Client: The target is a PqqD family protein from Entotheonella, possibly a single domain of it: MQTSLPRQVIPKTDVLFQPLNGESILLNLYTEQYYSLDDVGTRMWELFKAHGHVDTVIQHLLAVYNVEEGHLRRDLAVLIDHLVAAKLVTTEV

The starting nanobody, numbered sequentially along the chain, is: QVQLQESGGGLVQAGGSLRLSCAVSGIDLTEYDIYWYRQAPGKQRELVAIIEPDGDTNYADSAKGRFTISRDNTKNTVYLQMDNLKPEDTAVYYCNAGPAYIRYWGQGTQVTVSS

Consultant: All structures and outcomes here are computed rather than measured, with each effect drawn from a comparison of predicted interfaces.

Client: The first mutation is Ile102 to Leu, in the binder's CDR3. The isoleucine rests against target Tyr35, Leu37 and Leu79. What happens?

Consultant: Predicted affinity increases, and this becomes the parent sequence. Leucine keeps target Leu37 and Leu79 and trades Tyr35 for Leu83, while binder Tyr104 loses a hydrogen bond to the backbone of target His82. Leucine branches farther from the backbone than isoleucine, which may suit this hydrophobic patch between strand and helix.

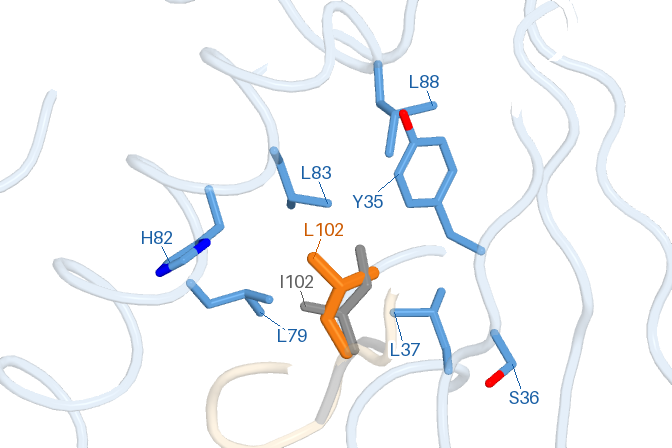
Ile102 to Leu beside target Leu37, Leu79 and Leu83, with the old side chain gray, the new one orange and target residues blue. Only one of the repeated predictions is pictured each time, with dashes for its possible hydrogen bonds; the text goes by what most predictions agree on, which may be fewer bonds.

Client: Next come Leu29 to Pro in CDR1, with Pro99 to Val, Tyr101 to His and Arg103 to His in CDR3. Leu29 has no steady contact, and Pro99 touches target His82. Tyr101 lies against target Asp38, Val40, Gly41 and Met44 and hydrogen-bonds to Asp75. The backbones of binder residues 101 and 103 pair with target Asp38 and Ser36, respectively.

Consultant: The modelled interface improves, so all four are carried forward. His101 keeps the tyrosine's contacts and adds a hydrogen bond to target Asp38, and His103 now also packs against Ser36. Val99 still touches His82, and Pro29 stays clear of the target. The added contacts along the target's strand may help, but no single mutation can take the credit.

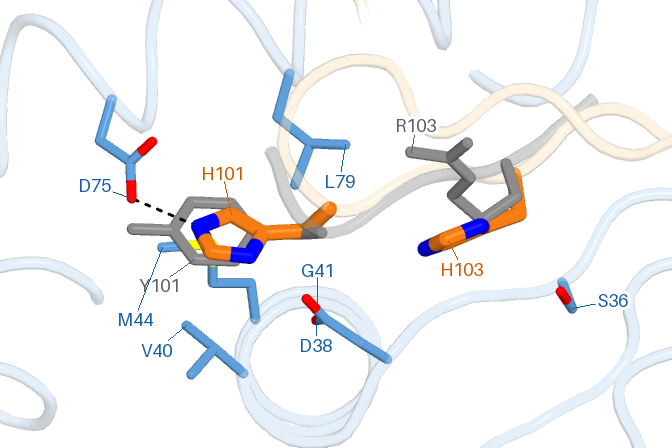
Tyr101 to His and Arg103 to His, with target Ser36, Asp38, Met44 and Asp75.

Client: What about Asn96 to Thr, Ala100 to Met, Leu102 to Ile and His103 to Asn, all in CDR3? Asn96 grazes target Ser36, Ala100 touches Val78, Leu102 meets Tyr35, Leu37, His82 and Leu83, and His103 sits against Ser36.

Consultant: That is a predicted loss, and the parent sequence stays. Thr96 has no steady contact, Met100 reaches target Asp75, and Asn103 adds a hydrogen bond to Ser36. Ile102 picks up target Leu79 but gives up His82 and Leu83, and binder His101 loses Asp75. Restoring isoleucine is a plausible culprit given the first step, though the others may contribute.

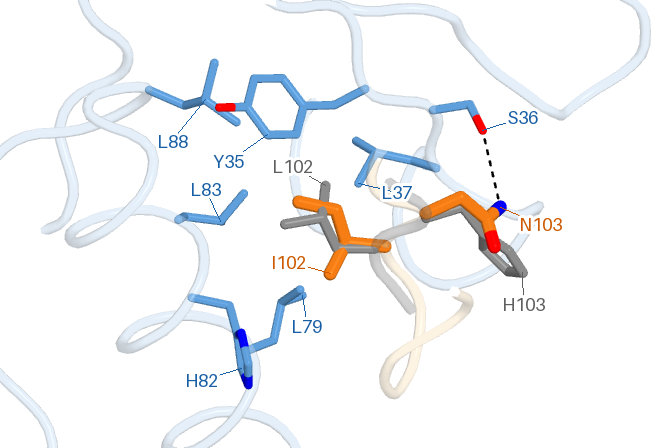
Leu102 to Ile and His103 to Asn, near target Ser36, Leu37, Leu79 and Leu83.

Client: And Asp28 to Ala? This CDR1 aspartate has no lasting contact with the target.

Consultant: The variant is superior by the score and becomes the parent sequence. Alanine makes no contact either. Elsewhere, binder Tyr104 gains packing on target His82, and binder His101 stops packing on Asp75. The effect may be indirect, since the contacts offer no clear explanation.

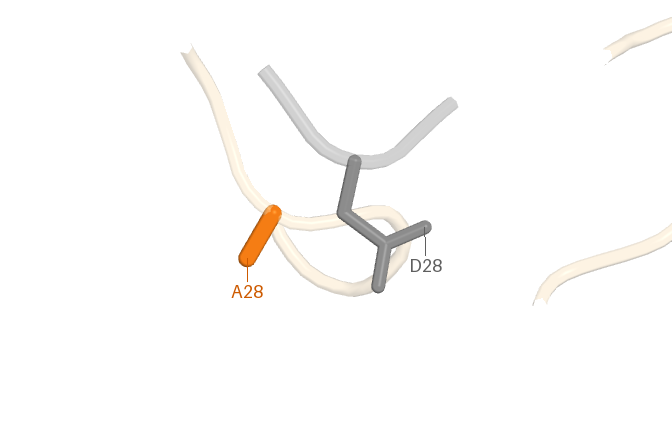
Asp28 to Ala, with no target residue close enough to be drawn.

Client: Now take Glu52 to Thr and Pro53 to Lys in CDR2, with Gly98 to Glu in CDR3. None of the old residues touches the target steadily.

Consultant: The modelled interaction gets stronger, and all three join the parent sequence. Thr52 and Lys53 remain off the interface, while Glu98 lands near target Asp38, where like charges should repel. The contacts do not account for this gain, and it cannot be assigned to one mutation.

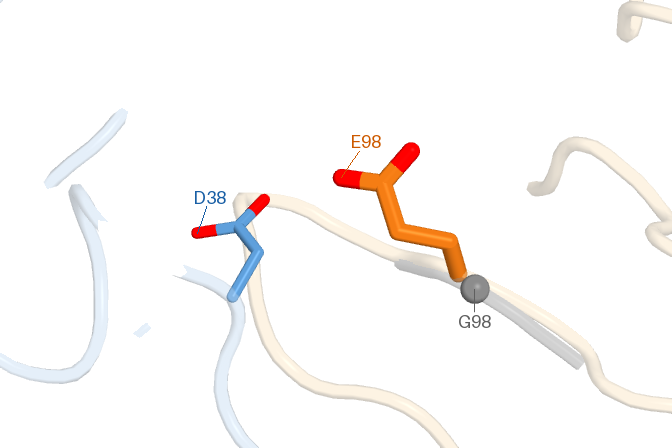
Gly98 to Glu, near target Asp38.

Client: The next step combines Ile27 to Val in CDR1 with Glu98 to Lys, Leu102 to Tyr and Tyr104 to Phe. Ile27 touches target His82, and Glu98 is near Asp38. Leu102 contacts target Leu37, His82 and Leu83, while Tyr104 packs against Tyr35 and His82 and hydrogen-bonds to the latter.

Consultant: Predicted affinity decreases sharply, so none is kept. The binder has no reliable placement, leaving no new contacts to read. Tyrosine may be too bulky at 102, and phenylalanine lacks the hydroxyl at 104, but these possibilities cannot be separated from the other mutations.

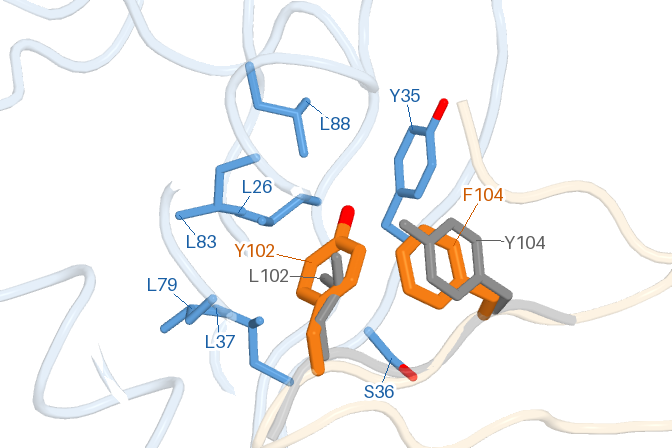
Leu102 to Tyr and Tyr104 to Phe, with target Tyr35, Leu37, Leu79 and Leu83.

Client: What does Leu102 to Arg do alone, replacing the leucine that sits against target Leu37, His82 and Leu83?

Consultant: It brings a large predicted loss and is dropped. The prediction settles on no convincing complex. A long, charged side chain is probably costly to bury among the target's leucines.

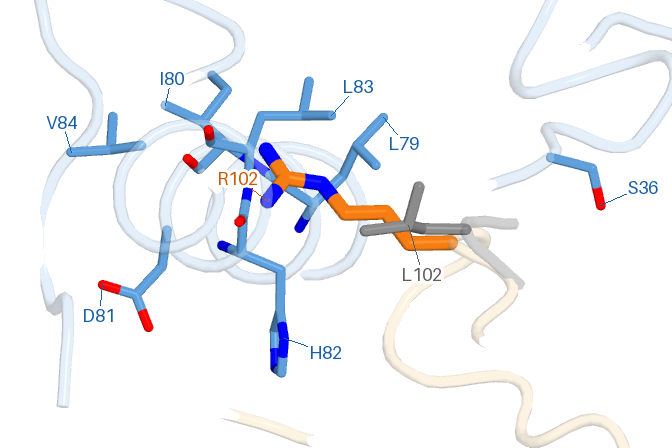
Leu102 to Arg, laid onto the earlier design's pose, near target Leu79, His82 and Leu83.

Client: How about Ala100 to Asp? The alanine's methyl group lies against Val78 and Leu79 on a target helix.

Consultant: The modelled interface deteriorates markedly, and alanine stays. Aspartate touches target Val78 and Asp75 and gains a hydrogen bond to the backbone of Leu79, but its charge sits close to that of Asp75. Repulsion and the cost of putting a carboxylate on a hydrophobic surface likely outweigh the new bond.

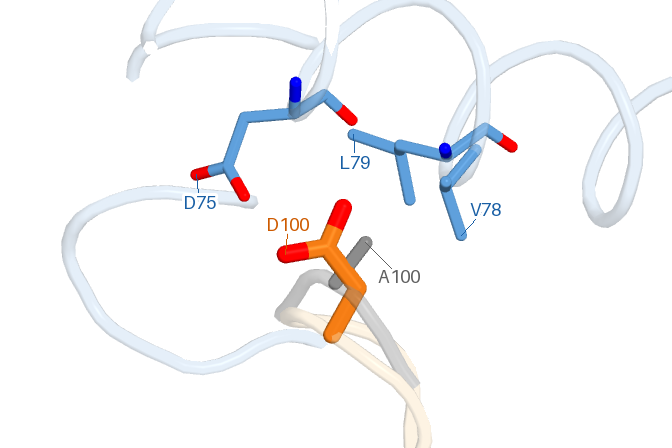
Ala100 to Asp, with target Asp75, Val78 and Leu79.

Client: Then His103 to Asn by itself. The histidine packs against target Ser36 and pairs with it backbone to backbone.

Consultant: This one is inferior by the score, so histidine remains. Asparagine keeps both the pairing and the packing, which leaves the loss unexplained by contacts. The ring may simply cover the strand better.

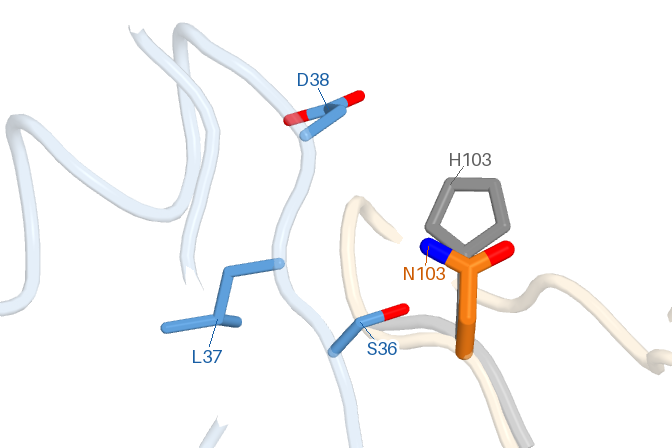
His103 to Asn, beside target Ser36, Leu37 and Asp38.

Client: What of Leu102 to Ser, again at the site touching target Leu37, His82 and Leu83?

Consultant: The modelled interaction gets much weaker, and the parent sequence is unchanged. No dependable binding arrangement emerges. Serine is small and polar, so it probably leaves the hydrophobic patch unfilled.

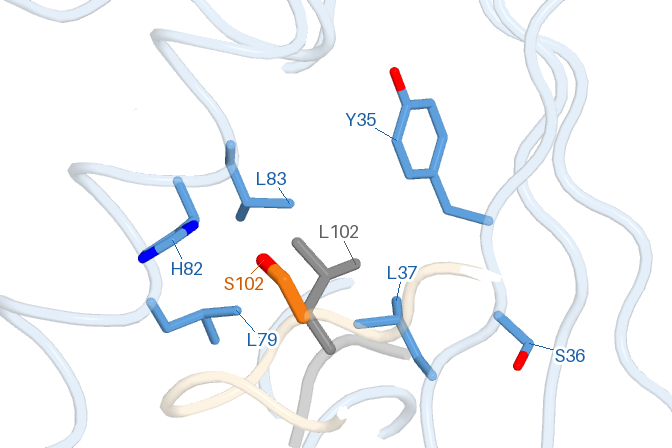
Leu102 to Ser, laid onto the earlier design's pose, with target Leu37, His82 and Leu83.

Client: Next is Tyr104 to Trp. The tyrosine packs against target Tyr35 and His82 and hydrogen-bonds to His82.

Consultant: Predicted affinity decreases, and tyrosine is retained. Tryptophan keeps target Tyr35 but loses His82. Binder Leu102 also loses target Leu83, and binder Trp105 stops packing on Tyr34. New hydrogen bonds form from binder Glu31 to target His82 and from binder His103 to target Asp38, apparently without compensating. The larger ring seems to disturb its neighbours' fit.

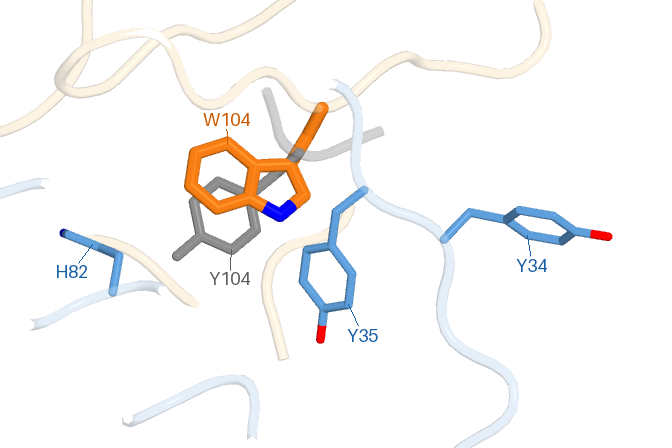
Tyr104 to Trp, with target Tyr34, Tyr35 and His82.

Client: Consider Asn96 to Asp, Glu98 to Gln, Val99 to Ala and His103 to Asn together. Asn96 just brushes target Ser36, Glu98 is near Asp38, Val99 touches His82, and His103 lies along Ser36.

Consultant: The set is far inferior by the score and is discarded. Asp96 and Gln98 make no steady contact, Ala99 still touches target His82, and Asn103 adds a hydrogen bond to Ser36. Binder His101 loses target Met44, while binder Trp105 gains packing on Ile25 and Ser36. Asn103 alone gives a smaller loss, so the others probably add to it. Removing the like charge near Asp38 does not rescue this combination.

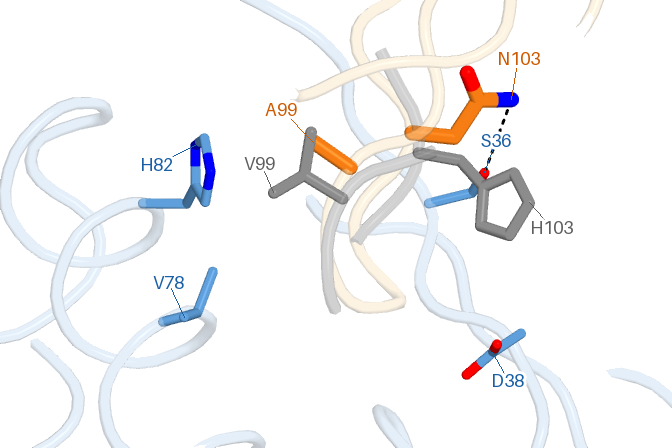
His103 to Asn and Val99 to Ala, with target Ser36, Asp38, Val78 and His82.

Client: What if Leu102 to Ile comes alone in this parent sequence, where leucine touches target Leu37, His82 and Leu83?

Consultant: There is a large predicted loss, so leucine stays. Isoleucine contacts target Tyr35, Leu37, Leu79 and His82, but misses Leu83, as it does in the earlier designs. The two side chains have the same size and similar hydrophobicity, which suggests that shape, and perhaps reaching Leu83, matters more than touching many residues.

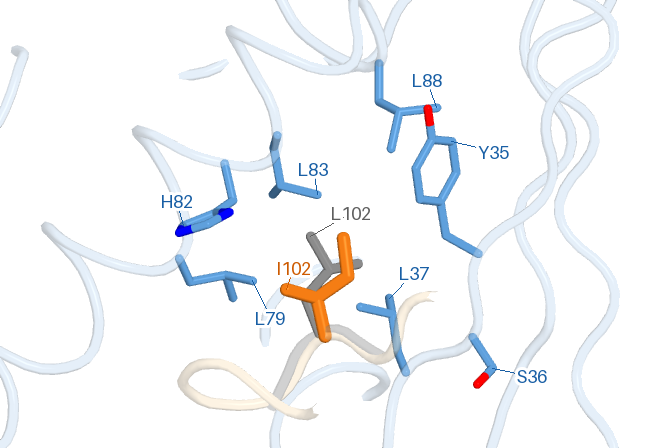
Leu102 to Ile, among target Tyr35, Leu37, Leu79, His82 and Leu83.

Client: And His101 to Tyr? The histidine packs against target Asp38, Val40, Gly41 and Met44, and bonds to Asp38 both backbone to backbone and through a further hydrogen bond.

Consultant: The modelled interaction gets weaker, and histidine is kept. Tyrosine preserves the packing and backbone pairing and reaches target Asp75 with a hydrogen bond, but loses the further bond to Asp38. That bond may be the more useful one, and this result supports His101 as a contributor to the earlier combined gain.

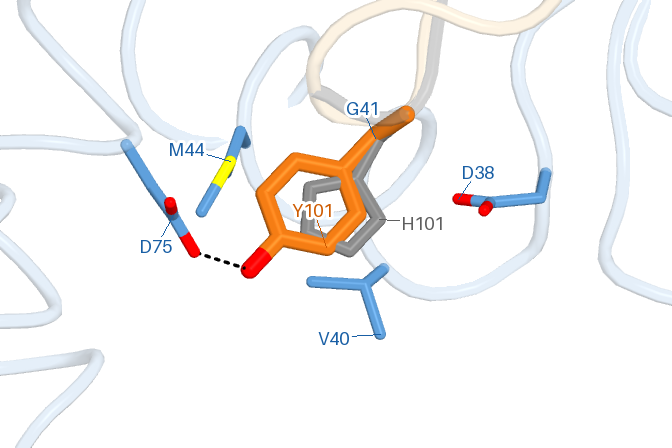
His101 to Tyr, with target Asp38, Val40, Gly41, Met44 and Asp75.

Client: How does Asn96 to Thr fare alone? The asparagine only skims target Ser36.

Consultant: Predicted affinity is essentially unchanged, and the parent sequence stands. Threonine has no steady contact, so that faint touch seems to contribute little.

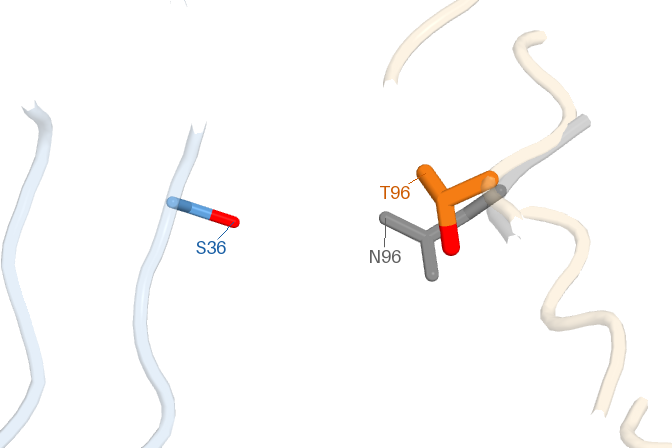
Asn96 to Thr, near target Ser36.

Client: And Leu102 to Thr, in place of the leucine against target Leu37, His82 and Leu83?

Consultant: The modelled interface deteriorates badly, and the mutation is not adopted. The binder has no trustworthy position on the target. Threonine is short, polar and branched near the backbone, so it plausibly combines the drawbacks of serine and isoleucine.

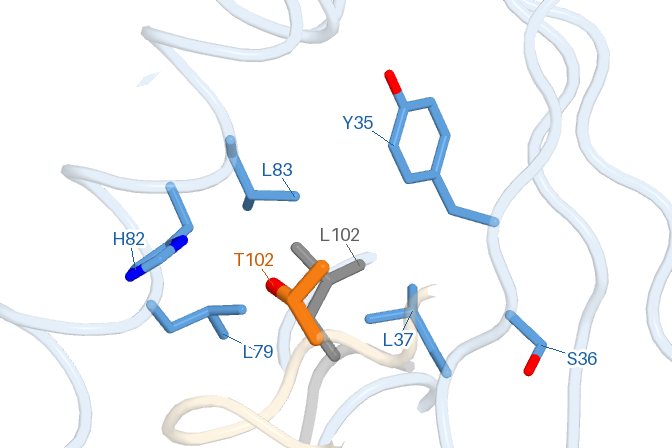
Leu102 to Thr, laid onto the earlier design's pose, with target Leu37, His82 and Leu83.

Client: Which design is best overall?

Consultant: It is the parent sequence left by the fifth step, far superior to the start by the score and with a confidently predicted interface. It carries Asp28 to Ala, Leu29 to Pro, Glu52 to Thr, Pro53 to Lys, Gly98 to Glu, Pro99 to Val, Tyr101 to His, Ile102 to Leu and Arg103 to His.

Its sequence is: QVQLQESGGGLVQAGGSLRLSCAVSGIAPTEYDIYWYRQAPGKQRELVAIITKDGDTNYADSAKGRFTISRDNTKNTVYLQMDNLKPEDTAVYYCNAEVAHLHYWGQGTQVTVSS

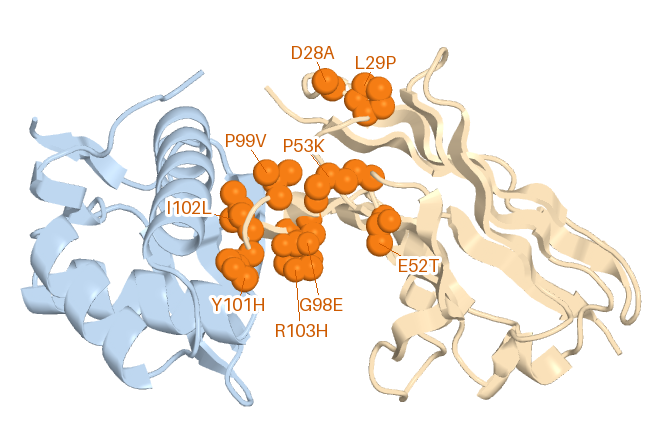
The whole final complex, with the target pale blue, the binder pale orange and side chains that differ from the start as orange spheres.

Client: So what does this target want from a binder?

Consultant: The predictions favor a CDR3 that pairs its backbone with target Ser36 and Asp38 while presenting side chains to the neighbouring helices. Binder position 102 appears especially demanding, with leucine preferred against target Leu37, His82 and Leu83. Histidine is favored over tyrosine at 101, where it bonds to target Asp38, and over asparagine at 103. Tyrosine at 104 bridges target Tyr35 and His82, and the small, nonpolar Ala100 suits target Val78 and Leu79. Binder Ile27 and Val99 also touch target His82, and framework Trp105 lies against target Tyr34 and Tyr35, though none of these is varied alone.

The predictions argue against charged, small polar or beta-branched side chains at binder position 102, aspartate at 100 beside target Asp75, and tryptophan at 104. They favor keeping this close fit over adding hydrogen bonds at its expense.